Scientist: The target is the Sporulation initiation factor Spo0A C-terminal domain-containing protein from Clostridia.

Target sequence: MLHKPVFDSSEIHTLLTLLGADLHYIGYRYTEYALLLMKEDEECIHSVTKCLYPEIAKQYQTSCNSVERNIRTLSQVAWRSEPRLLQKLAGHRLDRRPTSSQFLAILFAYLSSSGNLKI

Starting minibinder sequence: PSIEEVKEQLQEVLQKLKELARLIQRLAERADPETQEILADLLRKVKKARAKIYIGLVADELSVAEGIRDQARENYRILKAEYERIKAKVDS

This is the structural model for those sequences.
């Protein structure tokens, strides 16, 4: 069995805090839960509307549209508060605020790469 | 190339990385515990490479998708070579 944890909630909270987010943003918990779901099943990254947002909406008893909107707000907070850090996490130039799905993909890729090893 | 074509190429590399992960897991089943630890670290690198591909799959700019694709192809080449070296040692 070659299962080793890549990241946990502690690392997610540290990253979101560095990006200027905190718990008063509803999207904070949605983003955390999204990243934990993606850790368990990375296929959910490119099926966001069919997999990720419905599961988050179910967990928090809200709508998929509300989930997307609140994660989008968090991406705007990160973009306005720490645009240089967000671009560093992405590993490429960001000419505009990432979409909610792009925001999640950027965070997931960084958290996955920062766990123990870099390529 | 169109962004759709680059995303198809990204899917191809993603499938190669998924297969490499399966190969690593199968090799670990017949390796000693020291080699299993090395293979676990290699598997983590493969999962990191897979995670980065998703940035390209959700990209809306061609240059971003192309950059991710090029990085993914190079990562696959390196990780596959490392797997082959470990496999050769286990098989000897």
């Amino acid at each position: 069995m070659l299962h080793k944890p890549v990241f946990d909630s502690s690392e997610i909270h540290t990253l979101l805090t560095l990006l200027g987010a905190d718990l008063h943003y509803i999207g904070y918990r949605y983003t955390e839960y999204a990243l934990l779901l993606m850790k368990e099943d990375e296929e959910c990254i490119h099926s966001v509307t069919k997999c990720l947002y419905p599961e988050i909406a179910k967990q928090y008893q809200t709508s998929c549209n509300s989930v997307e909107r609140n994660i989008r707000t968090l991406s705007q907070v990160a973009w306005r508060s720490e645009p240089r850090l967000l671009q560093k996490l992405a590993g490429h130039r960001l000419d505009r605020r990432p979409t909610s799905s792009q925001f999640l993909a950027i965070l997931f890729a960084y958290l996955s790469s920062s766990g123990n090893l870099k390529i | 190339p169109s962004i759709e074509e680059v995303k198809e190429q990204l899917q191809e590399v993603l499938q190669k990385l998924k297969e490499l992960a399966r190969l690593i897991q199968r090799l670990a089943e017949r390796a000693d515990p020291e080699t299993q630890e090395i293979l676990a670290d290699l598997l983590r690198k493969v999962k990191k490479a897979r995670a980065k591909i998703y940035i390209g799959l959700v990209a809306d700019e061609l240059s971003v998708a192309e950059g991710i694709r090029d990085q993914a192809r190079e990562n696959y080449r390196i990780l596959k070579a490392e797997y082959e070296r470990i496999k050769a040692k286990v098989d000897s």

Colleague: Every structure and change in binding here is a prediction, not a measurement.

Scientist: Suppose the binder has arginine in place of Gln36. What happens to binding?

Colleague: Probably little change, by the prediction. On helix 2, either side chain only grazes the target's Leu2, and the new charge finds no partner. The starting design remains the running best.

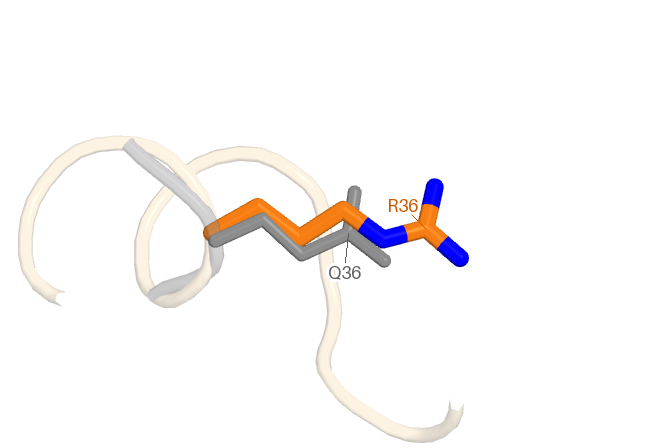
Arginine in place of Gln36, with the old side chain gray and the new orange; target residues, blue in close-ups, are too distant to appear. Only one of the repeated predictions is pictured each time, with dashes for its possible hydrogen bonds; a bond that most other predictions lack is treated as absent in the text.

Scientist: Is binding better with tryptophan in place of Ala28 and leucine in place of Ala51, or not?

Colleague: Not better; it's predicted to be worse. Ala28, on helix 1, sits against the target's Leu2, and Ala51, on helix 2, against its Phe108. Larger side chains may crowd those spots, but the variant has no reliable bound structure, and either swap could be responsible.

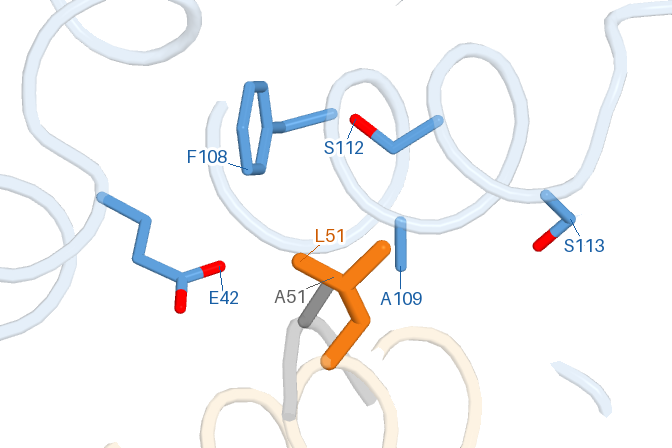
Leucine in place of Ala51, with target Phe108, Ala109 and Ser112.

Scientist: Is binding enhanced by glutamate in place of Lys48?

Colleague: Yes, enhanced in the prediction, making this the running best. On helix 2, lysine rests against the target's Ser112 and Ser113 and hydrogen-bonds to the latter's backbone. Glutamate keeps only the Ser113 packing, and binder Ala40 leaves target Leu2. Those losses don't explain the gain.

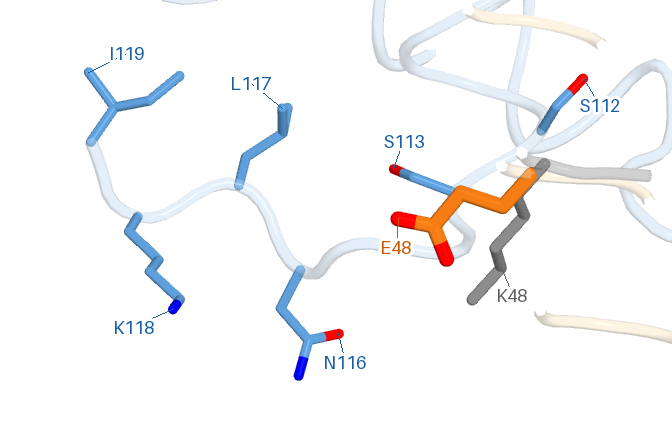
Glutamate in place of Lys48, with target Ser112, Ser113 and Lys118.

Scientist: With threonine in place of Ile24, is binding tightened or loosened?

Colleague: Seemingly neither, as modelled. Both residues merely brush the target's Leu2 from helix 1, so a smaller, more polar side chain probably has little to lose. Ile24 stays.

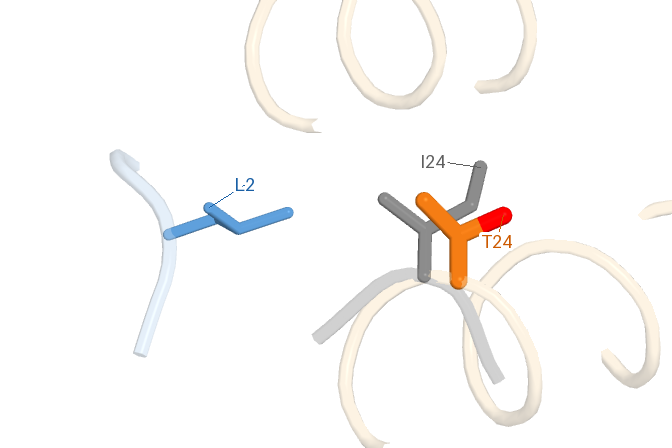
Threonine in place of Ile24, with target Leu2.

Scientist: Tell me whether the variant with glutamine in place of Asp60 gains or loses affinity.

Colleague: It loses a great deal of predicted affinity. From a binder loop, Asp60 forms a salt bridge with the target's Arg96 and a hydrogen bond with its Gln102. Neutral glutamine makes neither, only skimming target Thr99 and Gln102, which suggests that aspartate's charge and short reach suit this spot. Binder Gln11 also loses its hydrogen bond to target His46, though Ala40 returns to target Leu2.

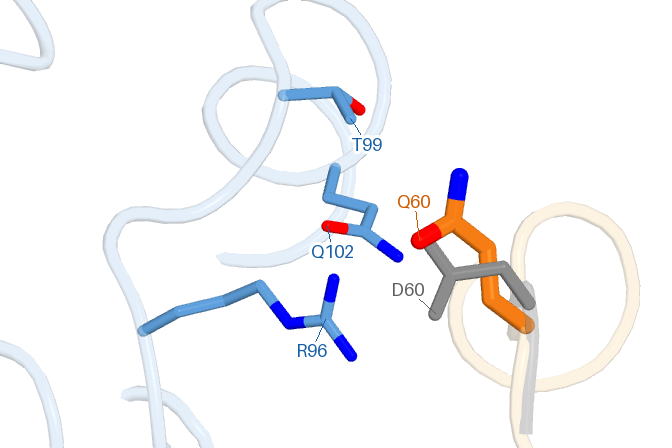
Glutamine in place of Asp60, with target Arg96, Thr99 and Gln102.

Scientist: Suppose arginine goes in place of Gln36, and alanine in place of Arg44. What happens?

Colleague: Binding is expected to improve, and both swaps join the running best. Position 36 trades packing against target Met1 for a light touch on Leu2, while position 44 gives up target Ser114. Along the same helix, Glu37 and Asp41 gain salt bridges to the target's Lys4, and Ala40 settles against its Leu2. Removing Arg44 may free those acidic residues to pair with the lysine. Since Arg36 alone changes little, alanine is the likelier contributor.

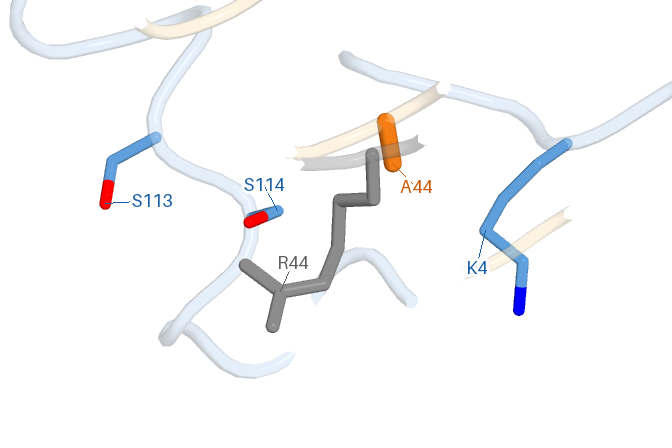
Alanine in place of Arg44, with target Lys4, Ser113 and Ser114.

Scientist: Is binding better with lysine in place of Arg50, or not?

Colleague: Not better; computed binding is about the same, so Arg50 stays. Lysine keeps the salt bridge from helix 2 to target Glu42, though arginine's packing goes, as does the bridge between binder Lys18 and target Glu43. Positive charge may be the main need at position 50.

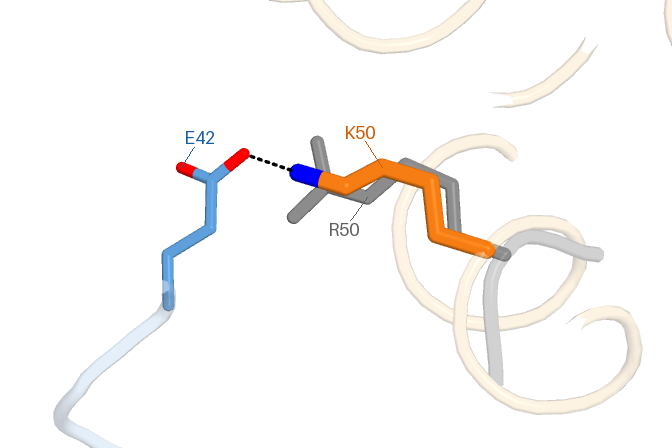
Lysine in place of Arg50, with target Glu42.

Scientist: Is binding enhanced by arginine in place of Ala44 together with alanine in place of Arg50?

Colleague: No, it's predicted to be greatly diminished. No dependable complex emerges, but alanine cannot replace Arg50's salt bridge to target Glu42, and Arg44 restores a positive charge near target Lys4. Both could hurt.

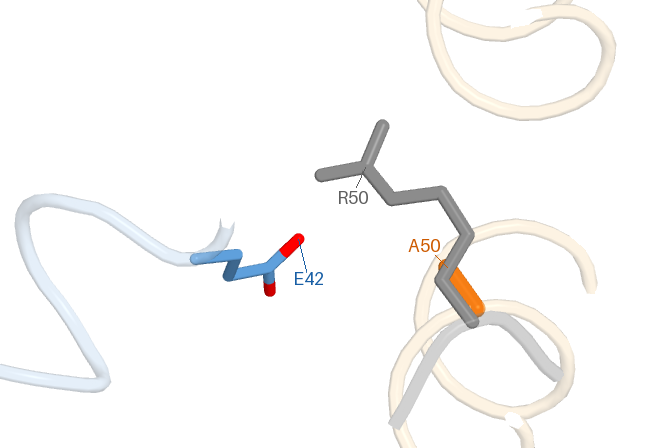
Alanine in place of Arg50, with target Glu42.

Scientist: With leucine in place of Glu48 and glutamine in place of Glu61, is binding tightened or loosened?

Colleague: Much loosened, by the look of the prediction. In the running best, Glu48 hydrogen-bonds to the target's Ser114, backbone included. Leucine still lies against target Ser112 and Ser113 but cannot make those bonds. In the binder's loop, Gln61 replaces a like-charge encounter with target Asp95 by a hydrogen bond. That looks favorable, so leucine may be the costlier swap, but their effects aren't separated.

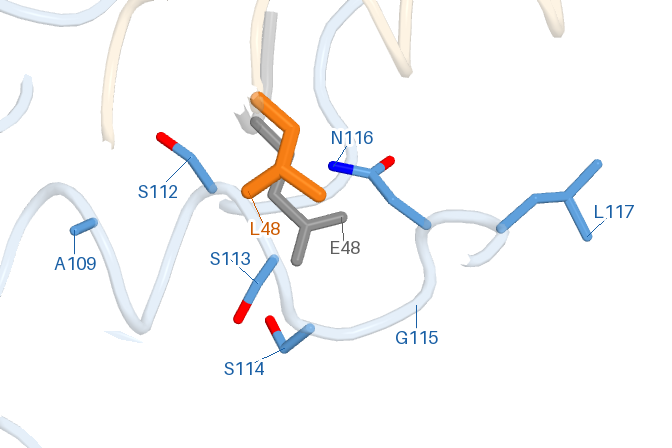
Leucine in place of Glu48, with target Ser112, Ser113 and Ser114.

Scientist: Tell me whether glutamate in place of Ala44 gains or loses affinity.

Colleague: It loses predicted affinity. Like alanine, glutamate hardly reaches the target's Lys4, and binder Glu37 loses its salt bridge to that lysine. Another acidic residue may disturb the existing pairing without adding its own.

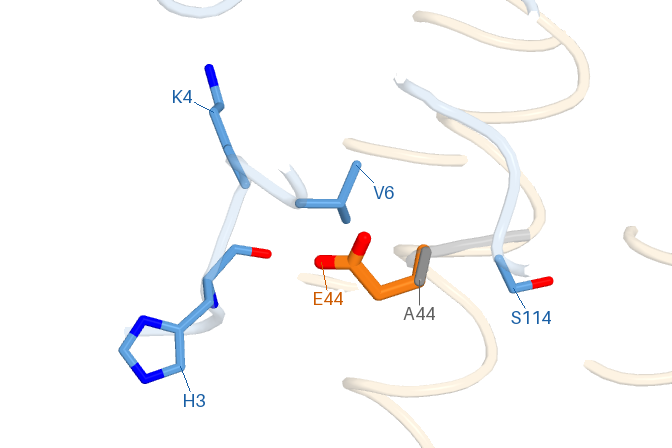
Glutamate in place of Ala44, with target His3, Lys4 and Ser114.

Scientist: Suppose the binder carries threonine in place of Lys18 and methionine in place of Arg50. What happens?

Colleague: Binding is expected to weaken sharply. Lys18, on helix 1, forms a salt bridge with target Glu43, and Arg50 with target Glu42, which both also lean against. The variant can't be placed with confidence, but neutral replacements presumably leave that acidic patch unpaired.

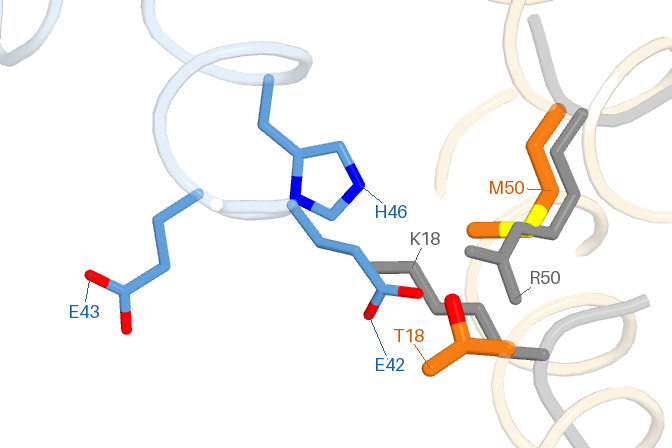
Threonine in place of Lys18 and methionine in place of Arg50, with target Glu42, Glu43 and His46.

Scientist: Is binding better with tyrosine in place of Glu48 and methionine in place of Ile55?

Colleague: Better, yes, as predicted, and this becomes the running best. Tyrosine lies against the target's Ser112 and Ser113, without glutamate's hydrogen bonds to Ser114. Methionine, also on helix 2, covers the same hydrophobic target residues as isoleucine: Ala105, Ile106 and Ala109. A broad ring or a flexible chain may fit more closely, but the contacts don't show which swap helps.

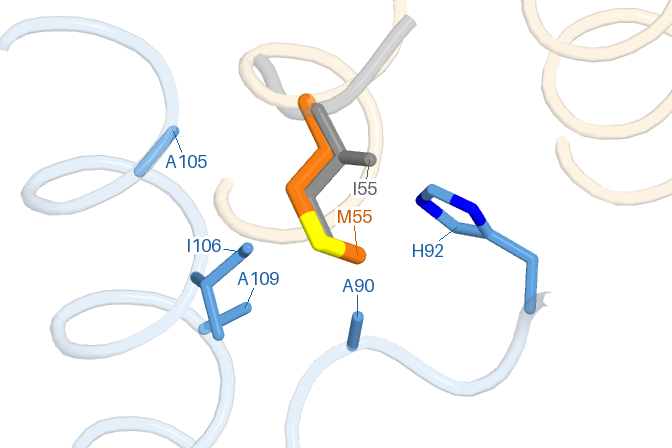
Methionine in place of Ile55, with target Ala105, Ile106 and Ala109.

Scientist: Is binding enhanced by tyrosine in place of Leu14 plus lysine in place of Ala51?

Colleague: No, modelled binding is severely diminished, with no trustworthy bound arrangement. Ala51 nestles against target Phe108, where a long, charged side chain is probably unwelcome. Leu14 has no consistent target contact, though tyrosine could disturb how helix 1 packs within the binder.

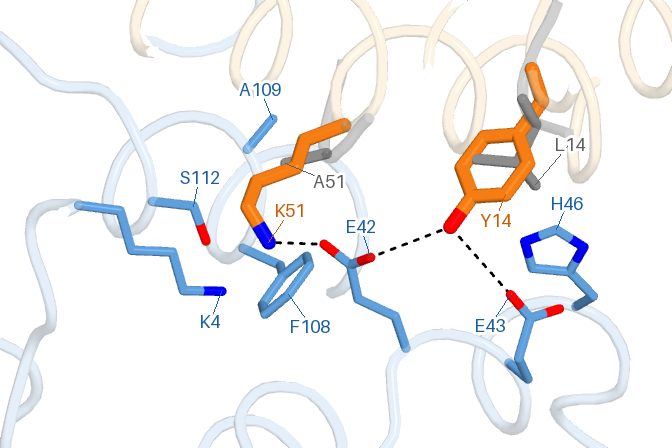
Tyrosine in place of Leu14 and lysine in place of Ala51, with target Glu42, His46 and Phe108.

Scientist: With tryptophan in place of Leu39 and lysine in place of Val58, is binding tightened or loosened?

Colleague: Greatly loosened, going by the prediction. Both sit on helix 2. Leu39 only grazes target Leu2, whereas Val58 fits against target Ser101 and Gln102 and makes a backbone hydrogen bond to the latter. Added bulk or charge may disrupt that fit, but the variant's placement is too uncertain to say.

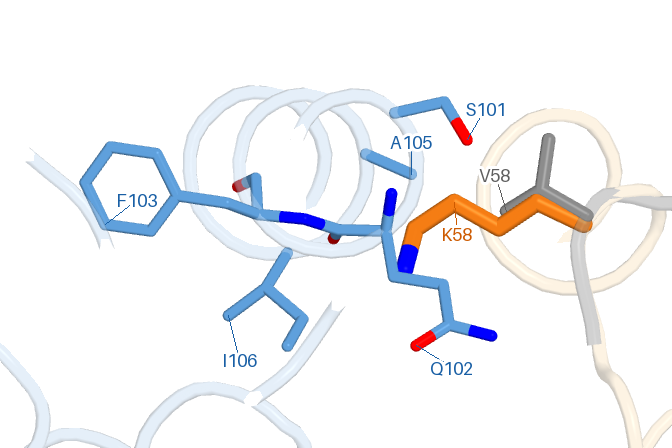
Lysine in place of Val58, overlaid on the earlier design's pose, with target Ser101, Gln102 and Ala105.

Scientist: Tell me whether glutamine in place of Ala59 gains or loses affinity.

Colleague: It loses heavily in predicted affinity. Alanine in this loop just brushes target Gln102, and glutamine adds only a faint touch on His92. Neighboring binder Asp60 loses its hydrogen bond to Gln102, so the larger residue may shift the loop. New packing of binder Tyr48 and Ala51 against target Ala109 apparently can't compensate.

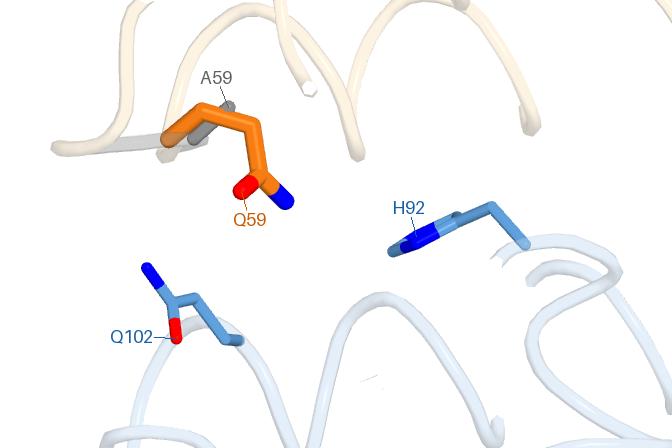
Glutamine in place of Ala59, with target His92 and Gln102.

Scientist: Suppose lysine goes in place of Arg50, and arginine in place of Tyr54. What happens?

Colleague: Computed binding weakens greatly. Lys50 keeps the salt bridge to target Glu42. Tyr54, on helix 2, spans the target's Glu42, Ile45 and His46; arginine retains only Ile45 and picks up Phe108, while binder Ala51 meets target Ala109. Since Lys50 alone changes little in an earlier variant, losing the aromatic ring is the likelier cause.

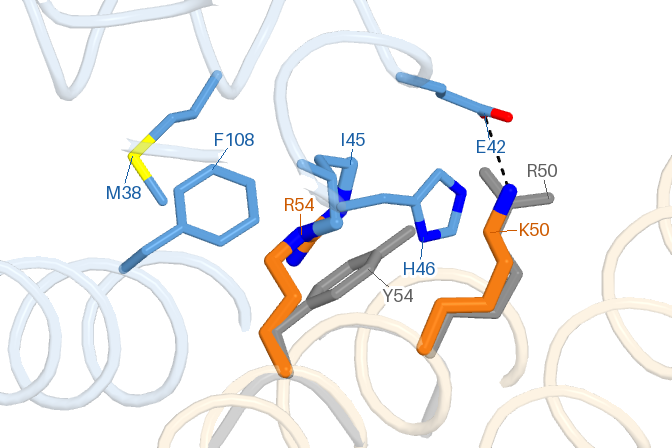
Lysine in place of Arg50 and arginine in place of Tyr54, with target Glu42, Ile45, His46 and Phe108.

Scientist: Is binding better with glutamine in place of Arg36, or not?

Colleague: Not better; essentially unchanged in the prediction. Either residue scarcely meets target Leu2, suggesting that this position contributes little. Arg36 stays.

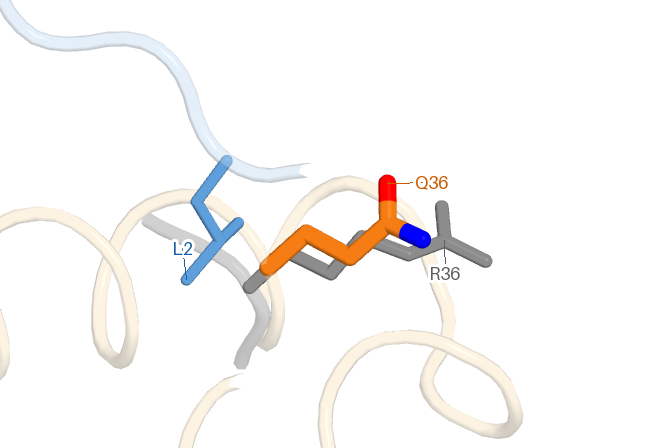
Glutamine in place of Arg36, with target Leu2.

Scientist: Which design is best overall?

Colleague: The one with arginine in place of Gln36, alanine in place of Arg44, tyrosine in place of Lys48 and methionine in place of Ile55. It is predicted to bind far better than the start, with a confidently modelled interface.

Its sequence: PSIEEVKEQLQEVLQKLKELARLIQRLAERADPETREILADLLAKVKYARAKIYMGLVADELSVAEGIRDQARENYRILKAEYERIKAKVDS

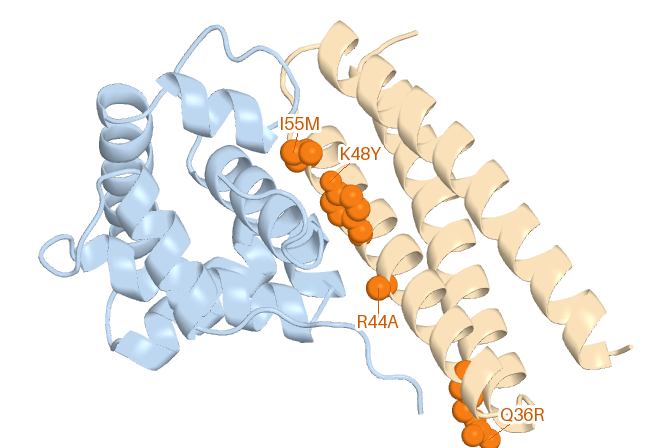
The final complex, with the target pale blue, the binder pale orange and side chains that differ from the start as orange spheres.

Scientist: What does this target want from a binder?

Colleague: The predictions favor close packing along helix 2: small Ala51 against the target's Phe108, aromatic Tyr54 across its Ile45 and His46, and compact Val58 beside its Gln102. They favor Tyr48 and Met55 as a pair, covering target Ser112 and Ser113 and the hydrophobic patch around Ile106. Binder Ala28 and Leu43 meet target Leu2, and Val64 meets target His92.

Around that, they favor matched charges: positive side chains at binder positions 18 and 50 for the target's Glu43 and Glu42, and aspartate at 60 for its Arg96 and Gln102. Alanine suits binder positions 44 and 59. They argue against charge at 44, a longer residue at 59 and neutralizing Asp60. Less certainly, because those swaps come in pairs, they also disfavor removing the charge at 50, enlarging Ala51, losing the ring at 54 or putting lysine at 58.